User: The target is an integron-associated effector binding protein domain-containing protein from Listeriaceae, possibly just one domain of it: MAFEIVELKKETFTGNKVEIPEFDPQKGFGPMSEIKAAAYTNFATNEKDYVGINASLDGLQYYIVASVNSESGDTTFDIPEGKYAKFVTSETDRPALDGFIGASYGEVSQSDTVGIAGSFNLEDLREVDFTLYIPVVSK

The starting design is a 68-residue minibinder: MNKGRKVTEKELAKLLRKLFEEAGLNGQAAYYLYAATKGSALFDSFMSAENEEETIRKIKEFIKRISN

Here is the predicted structure of the unmutated complex.
């Protein structure tokens, strides 16, 4: 199945991060989904204004809930200008969204034309549907 | 150096994350790809490696393929 490649401009987001625990295959994504849902509830004061960023920073895994309009928080994160694989779903339940992210990485990993890049992905929560951007480079 | 035994699933997940990060990739992507490949020939290939050193070699080949 083909997925859309888009060009995004640089954006700077400010907000708060929580650490994502080490993955345990026996527990799956459940603990992560709970932490992400709680982080969004606690940190996003306006549903249309925030993104989620899944990022590796300094050897740790984080979920960042941030906005271009926020002037405060423990984290500032820049997404670079460049190519991204775009995936869209109407799912709203956090565990279903994390499953969707998994399926999306599975699809990009099968590509003969682009490779997975970057130390993050972007969950654009500002739109009607959940939109995932995975940074990519041409092969 | 390596332990001379096959890695467990938990050890595989940790190696994937570590090697993704060393390659400059999102460590959480390693977790998603672990889940997406479970039950596949690729996953079975990782789990059938004779020891940790061979598992690492296979993961590095995988990372090269999906990122290049």
């Amino acid at each position: 199945m083909a997925f859309e490649i888009v060009e995004l401009k640089k954006e700077t987001f400010t907000g708060n991060k929580v650490e994502i625990p080490e993955f345990d295959p026996q527990k799956g994504f459940g603990p992560m989904s709970e932490i992400k849902a709680a982080a969004y509830t606690n940190f996003a004061t306006n549903e249309k204004d925030y993104v989620g960023i899944n990022a590796s920073l300094d050897g740790l895994q984080y979920y960042i809930v941030a906005s271009v309009n926020s002037e405060s928080g423990d984290t500032t994160f820049d997404i670079p200008e460049g190519k991204y694989a775009k995936f869209v779903t109407s799912e709203t339940d956090r565990p279903a969204l994390d499953g969707f992210i998994g399926a999306s990485y599975g699809e990009v990993s099968q590509s003969d034309t682009v490779g997975i890049a970057g130390s993050f992905n972007l969950e654009d929560l500002r739109e009607v549907d959940f939109t995932l951007y995975i940074p990519v480079v041409s092969k | 150096m390596n332990k001379g035994r096959k890695v467990t699933e938990k050890e595989l997940a940790k190696l994937l994350r570590k090697l993704f990060e060393e390659a400059g990739l999102n460590g959480q992507a390693a977790y998603y790809l672990y889940a997406a490949t479970k039950g596949s020939a690729l996953f079975d290939s990782f789990m059938s490696a004779e020891n940790e050193e061979e598992t690492i070699r296979k993961i590095k080949e995988f990372i090269k393929r999906i990122s290049n």

Where do they meet?

Advisor: The binder's second helix lies against target helix residues including Phe29, Met32, Ile101 and Tyr105. The loop before it reaches target Asn54, Ser56 and Gly118 to Phe120. The first helix meets the target loop around Phe23, and the fourth reaches target Ser109 and Ile116. All structures and binding outcomes here are computed, not measured.

User: What happens with the binder replacements arginine 65 to lysine and isoleucine 66 to leucine? Their backbones hydrogen-bond to target Lys139 and Ile116 respectively, and Ile66 touches target Ser109.

Advisor: A predicted loss. The backbone bonds survive, but Leu66 trades target Ser109 for Ile116, perhaps a poorer fit. The start remains the running best.

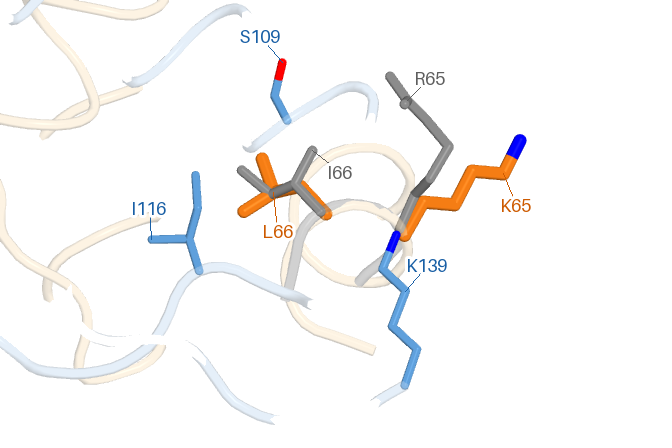
Arginine 65 to lysine and isoleucine 66 to leucine near target Ser109, Ile116 and Lys139, with old side chains gray, new ones orange and target residues blue. Here and below, any dashes link polar atoms that lie close in one sampled model; the text follows the consensus of the predictions, so the two can differ.

User: And glycine 27 to asparagine with tyrosine 32 to lysine? Gly27's backbone bonds to target Ser56; Tyr32 nestles among target Phe29, Met32, Ile101, Gly102 and Tyr105 and bonds to Lys36.

Advisor: The predicted loss is large. Asn27 adds a bond to target Gln61. Lys32 forms a salt bridge with target Asp98, but leaves Met32 and Tyr105 and approaches the positive Lys36. An ion pair probably cannot replace the ring's packing.

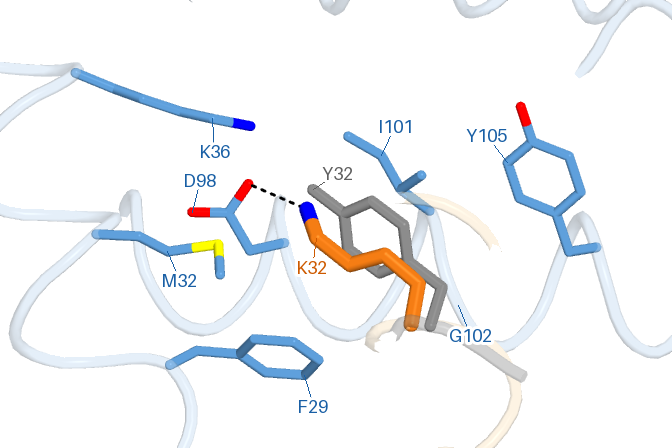
Tyrosine 32 to lysine among target Phe29, Lys36, Asp98 and Tyr105.

User: Alanine 13 to methionine with asparagine 26 to glutamine? Ala13 grazes target Phe23 and Pro25; Asn26 bonds to target Asn54, Ser56 and Gly118 and touches Ser119 and Phe120.

Advisor: Together they give a predicted loss. Met13 meets its neighbors more fully, and Gln26 exchanges target Ser56 for Ala55 and Asn121. Binder Gln28 loses contacts, so the larger residues may unsettle it.

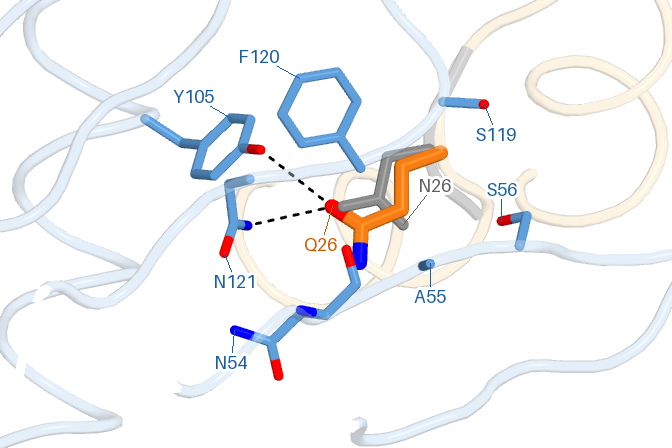
Asparagine 26 to glutamine near target Asn54, Ser56 and Asn121.

User: Glutamine 28 to leucine with tyrosine 32 to histidine? Gln28 touches target Asn54 and Gln61 and bonds to Tyr62's backbone; Tyr32 fills its pocket between target helices.

Advisor: This is a predicted loss. Leu28 reaches target Ile20 but cannot make the Tyr62 bond. His32 bonds to target Asp98 while leaving Lys36, Gly102 and Tyr105, suggesting its ring is too small.

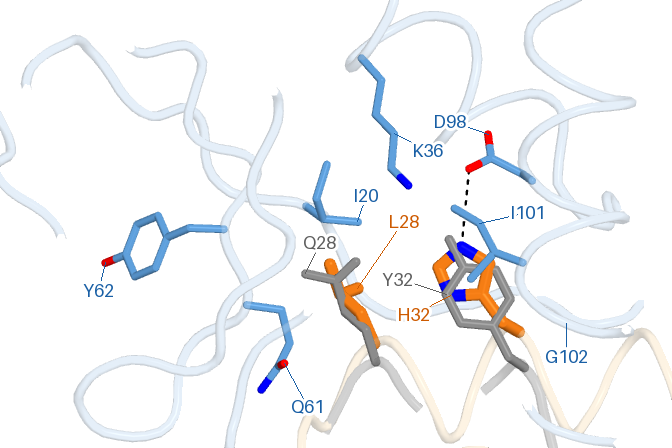
Glutamine 28 to leucine and tyrosine 32 to histidine near target Ile20, Tyr62 and Asp98.

User: Glutamine 28 to asparagine with alanine 36 to asparagine? Gln28 reaches target Asn54, Gln61 and Tyr62; Ala36 skims target Gly102 and Gly106.

Advisor: The pair brings a predicted loss. Asn36 rests on target Gly102, but Asn28 keeps only Gln61. Its shorter amide apparently lacks the reach.

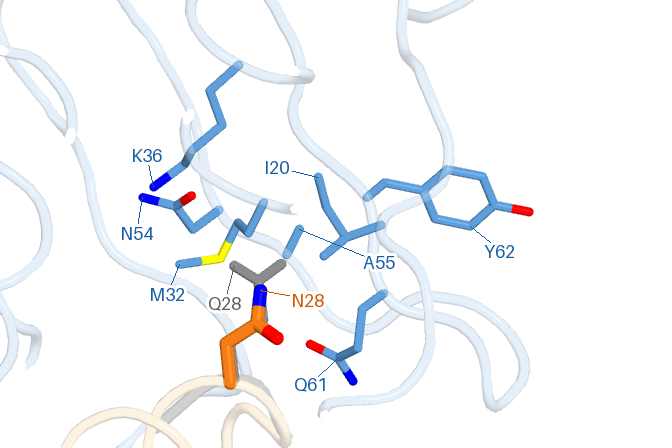
Glutamine 28 to asparagine near target Asn54, Gln61 and Tyr62.

User: Glycine 27 to aspartate with tyrosine 32 to glutamine? Gly27 bonds to target Ser56, and Tyr32 spans target Phe29 to Tyr105.

Advisor: A large predicted loss, with no reliable binding arrangement to inspect. Losing the ring and crowding the glycine's place are both plausible causes.

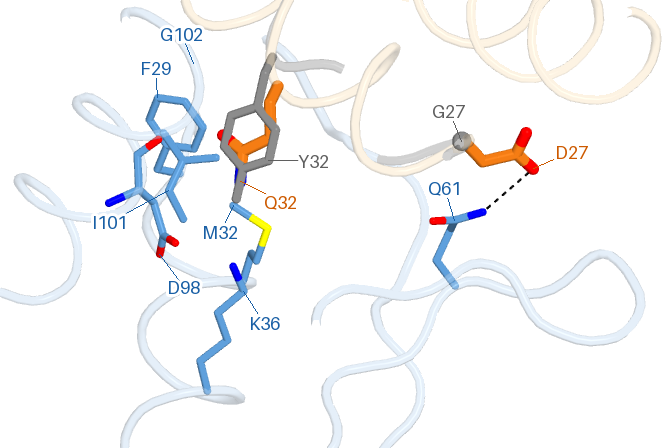
Glycine 27 to aspartate and tyrosine 32 to glutamine near target Phe29, Gln61 and Ile101.

User: Leucine 25 to isoleucine with asparagine 26 to leucine? Leu25 touches target Ala117; Asn26 bonds to target Asn54, Ser56 and Gly118.

Advisor: A predicted gain makes this the running best. Ile25 makes only glancing contact. Leu26 keeps the backbone bond to target Gly118 and fits against Asn54, Ala55, Ser119, Phe120 and Asn121, while binder Gly24 and Gly27 gain backbone bonds. This recess may prefer nonpolar filling to an amide.

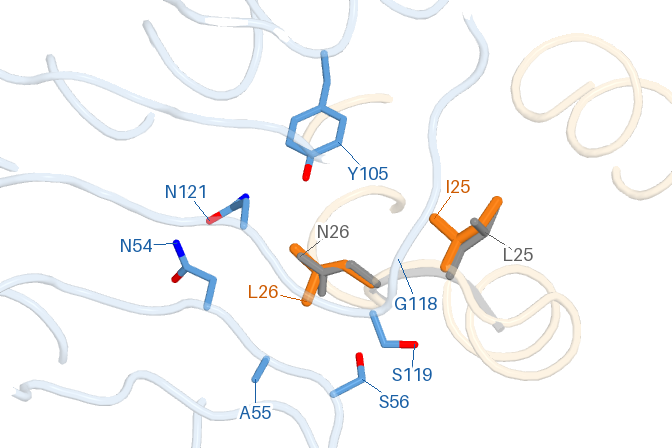
Leucine 25 to isoleucine and asparagine 26 to leucine near target Asn54, Ala55 and Ser119.

User: Glutamine 28 to arginine with isoleucine 66 to lysine? Gln28 now also contacts target Ile20 and Lys36; Ile66 holds target Ser109 and Ile116.

Advisor: The result is a large predicted loss. Arg28 adds hydrogen bonds but sits near the positive target Lys36, and Lys66 has no lasting contact. Repulsion and the lost anchor could both contribute.

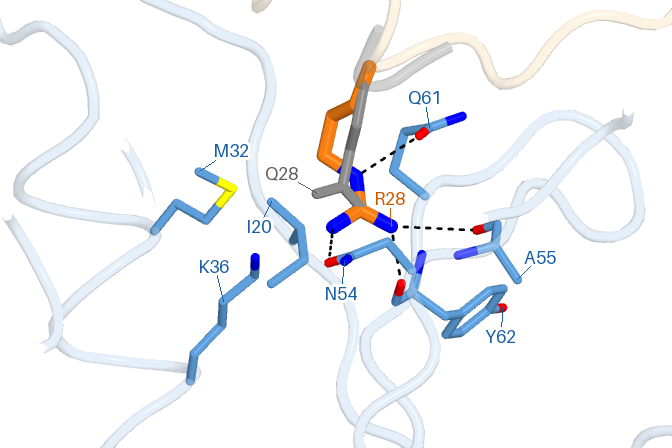
Glutamine 28 to arginine near target Lys36, Asn54 and Tyr62.

User: Tyrosine 31 to aspartate with threonine 37 to isoleucine? Tyr31 bonds to target Glu22 and touches Phe23; Thr37 has no stable target contact.

Advisor: This predicted gain becomes the running best. Asp31 touches target Phe23 and Met32, and Ile37 stays off the interface. Binder Lys14 takes over from Arg17 in pairing with target Glu22. Removing the ring may let that loop settle, though neither replacement is isolated.

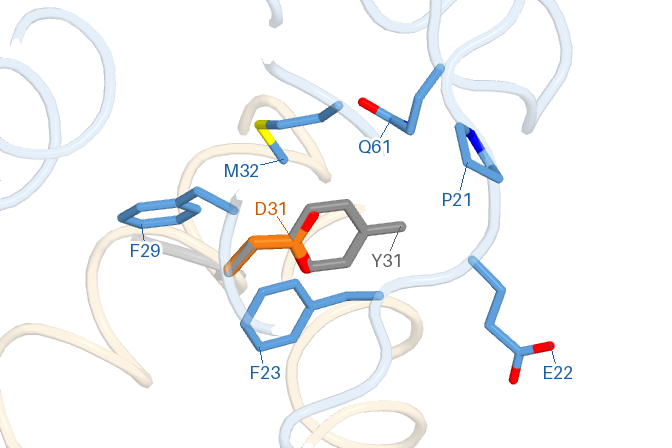
Tyrosine 31 to aspartate near target Glu22, Phe23 and Met32.

User: Lysine 6 to proline with tyrosine 34 to phenylalanine? Lys6 is off the interface; Tyr34 lies against target Phe23 and Pro25.

Advisor: The prediction is essentially unchanged, so neither is kept. Pro6 stays clear and Phe34 preserves the contacts, suggesting the hydroxyl is dispensable.

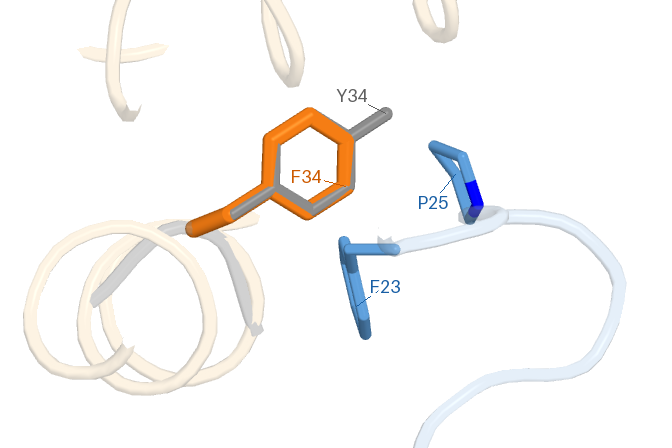
Tyrosine 34 to phenylalanine beside target Phe23 and Pro25.

User: What about tyrosine 34 to phenylalanine with serine 40 to threonine? Tyr34 has those same partners, and Ser40 has no steady ones.

Advisor: Here there is a predicted gain, and both join the running best. Phe34 keeps its partners and Thr40 acquires none, so the contacts do not explain it.

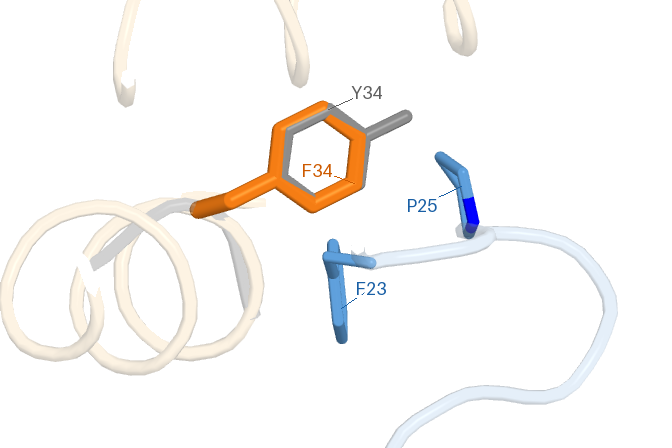
Tyrosine 34 to phenylalanine against target Phe23 and Pro25.

User: Tyrosine 32 to aspartate with isoleucine 66 to leucine? Tyr32 now bonds to both target Lys36 and Asp98; Ile66 meets target Ser109 and Ile116.

Advisor: They produce a large predicted loss. Leu66 broadens its contacts, but Asp32 retains only target Phe29 and Ile101 and puts negative charge near Asp98, the likelier cause.

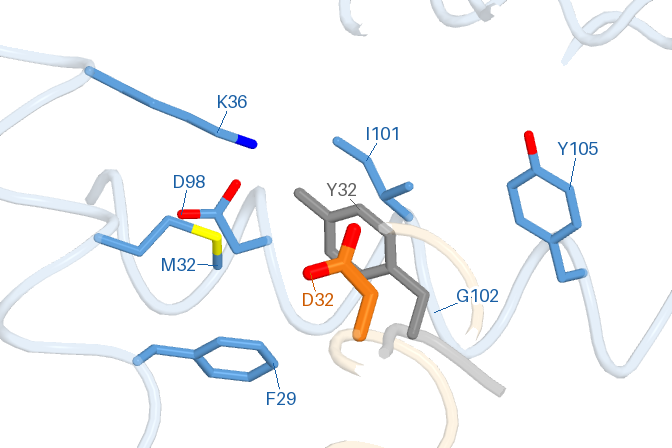
Tyrosine 32 to aspartate near target Phe29, Asp98 and Ile101.

User: Isoleucine 25 to leucine with serine 67 to threonine? Both brush target Ile116 and its neighbors.

Advisor: No real change is predicted, and the running best stands. Leu25 regains target Ala117 and bonds through its backbone to Ser56; Thr67 stays peripheral. This hints that Leu26 drove the earlier round's gain.

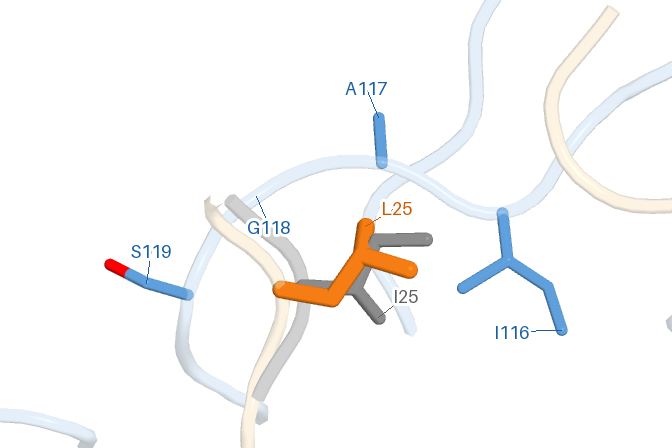
Isoleucine 25 to leucine near target Ile116, Ala117 and Gly118.

User: Aspartate 31 to serine with serine 67 to methionine? Asp31 touches target Phe23 and Met32; Ser67 grazes target Gly115 and Ile116.

Advisor: A predicted loss follows. Ser31 loses target Met32, perhaps being too short, and Met67 gains no firm contact to compensate.

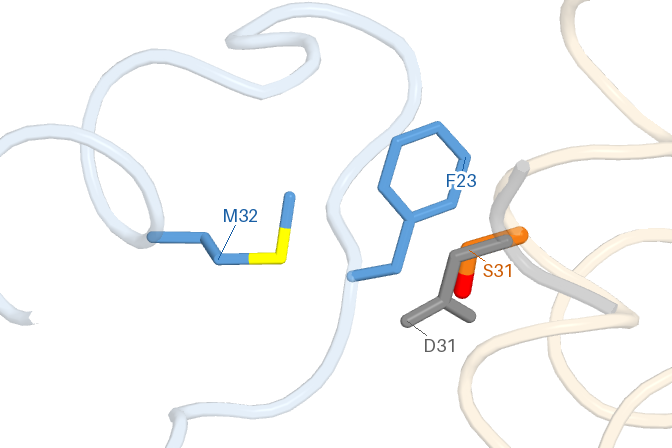
Aspartate 31 to serine beside target Phe23 and Met32.

User: Leucine 26 to tyrosine with isoleucine 66 to aspartate? Leu26 fills the recess by target Phe120; Ile66 holds target Ser109 and Ile116.

Advisor: The binder suffers a large predicted loss and shifts position. Tyr26 keeps leucine's partners, but Asp66 moves to target Ser138 and Lys139. The lost nonpolar anchor, the ring's bulk or both may be responsible.

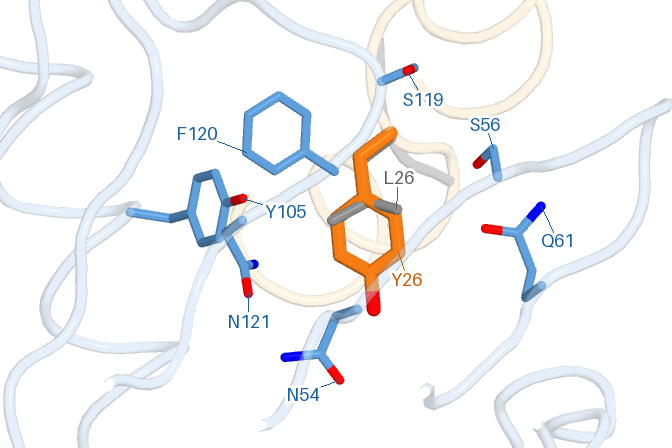
Leucine 26 to tyrosine near target Asn54, Ser119 and Phe120.

User: Glutamine 28 to tyrosine with tyrosine 32 to lysine? Both bond to target Lys36, with Gln28 also reaching Tyr62 and Tyr32 reaching Asp98.

Advisor: The prediction shows a large loss. Tyr28 leaves target Ile20 and Tyr62 for Met32, Asp98 and Ile101. Lys32 again pairs with target Asp98 uncomfortably near Lys36. A neighboring ring apparently cannot stand in for Tyr32.

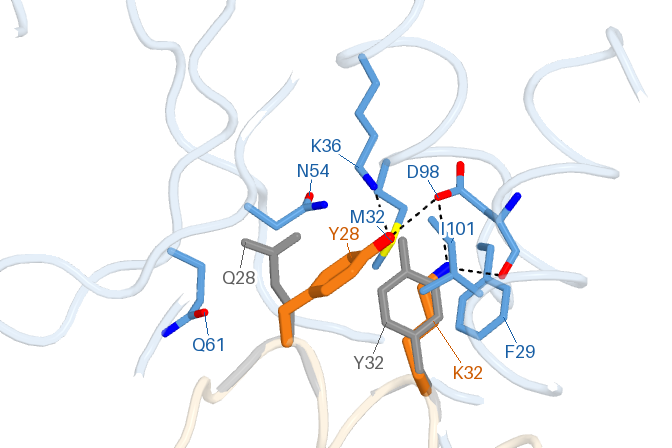
Glutamine 28 to tyrosine and tyrosine 32 to lysine near target Met32, Lys36 and Asp98.

User: Glutamate 21 to valine with leucine 26 to isoleucine? Glu21 bonds to target Ser56 and Gln61; Leu26 contacts target Asn54, Ala55 and Gly118 to Phe120.

Advisor: It comes out as a predicted loss. Ile26 keeps the same partners, whereas Val21 cannot form glutamate's hydrogen bonds, which probably matters more.

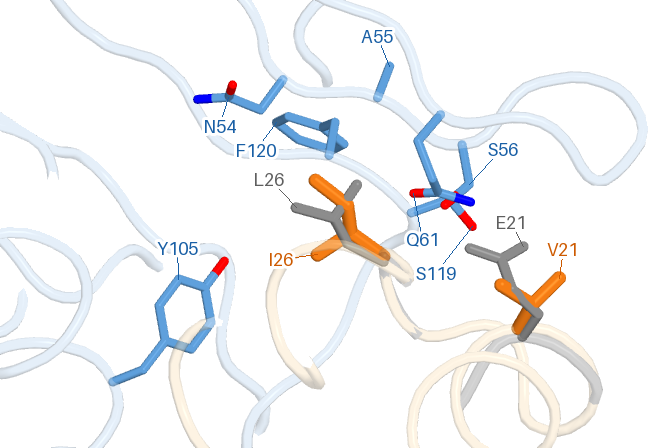
Glutamate 21 to valine and leucine 26 to isoleucine near target Ser56, Gln61 and Phe120.

User: Leucine 26 to aspartate with glutamine 28 to leucine? Leu26 sits against target Asn54 and Ala55; Gln28 bonds to target Lys36, Gln61 and Tyr62.

Advisor: That means a large predicted loss. Asp26 bonds to target Ser56 and Gln61 but leaves Asn54 and Ala55, and Leu28 makes no hydrogen bonds. Burying a charge while removing the neighboring amide is likely costly.

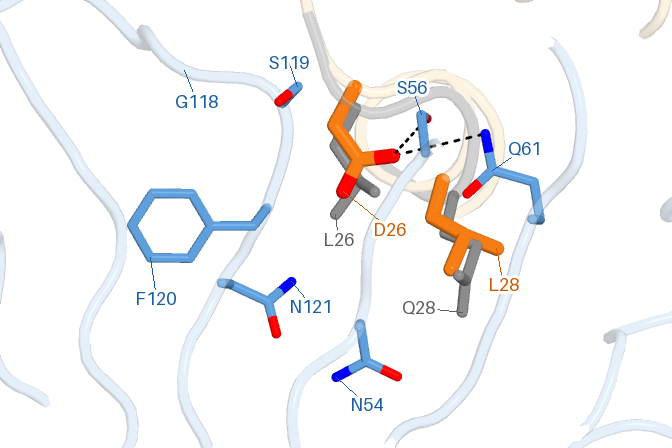
Leucine 26 to aspartate and glutamine 28 to leucine near target Asn54, Ser56 and Gln61.

User: Which design is best overall?

Advisor: The one carrying Ile25, Leu26, Asp31, Phe34, Ile37 and Thr40, with a confidently modelled interface and a large predicted gain over the start: MNKGRKVTEKELAKLLRKLFEEAGILGQAADYLFAAIKGTALFDSFMSAENEEETIRKIKEFIKRISN

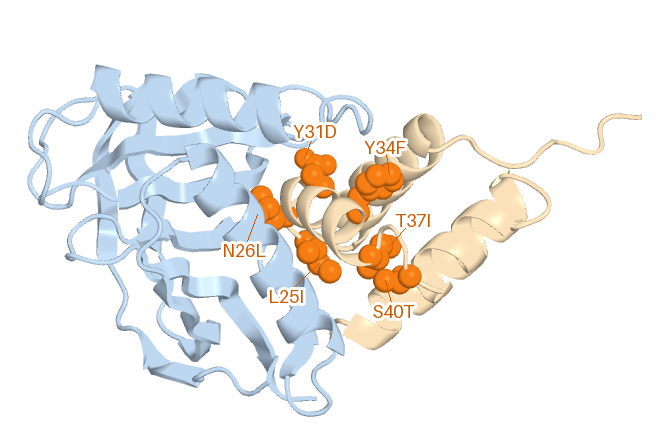
The final complex, with the target pale blue, the binder pale orange and side chains that differ from the start as orange spheres.

User: What does this target want from a binder?

Advisor: Replacements come in pairs, so individual preferences are inferences. The predictions favor tyrosine at binder position 32, filling the pocket by target Phe29 and Tyr105 while bonding to Lys36 and Asp98. They favor leucine at 26 in the recess by target Phe120, and glutamine at 28, long and polar enough to reach target Tyr62's backbone.

Around these, they favor binder Glu21 and Gly27 bonding to target Ser56 and Gln61, Asp31 and an aromatic ring at 34 against target Phe23, and Ile66 by target Ser109 and Ile116. They disfavor charges at binder positions 26, 32 and 66, positive charge near target Lys36, and extra hydrogen bonds bought at the expense of close packing.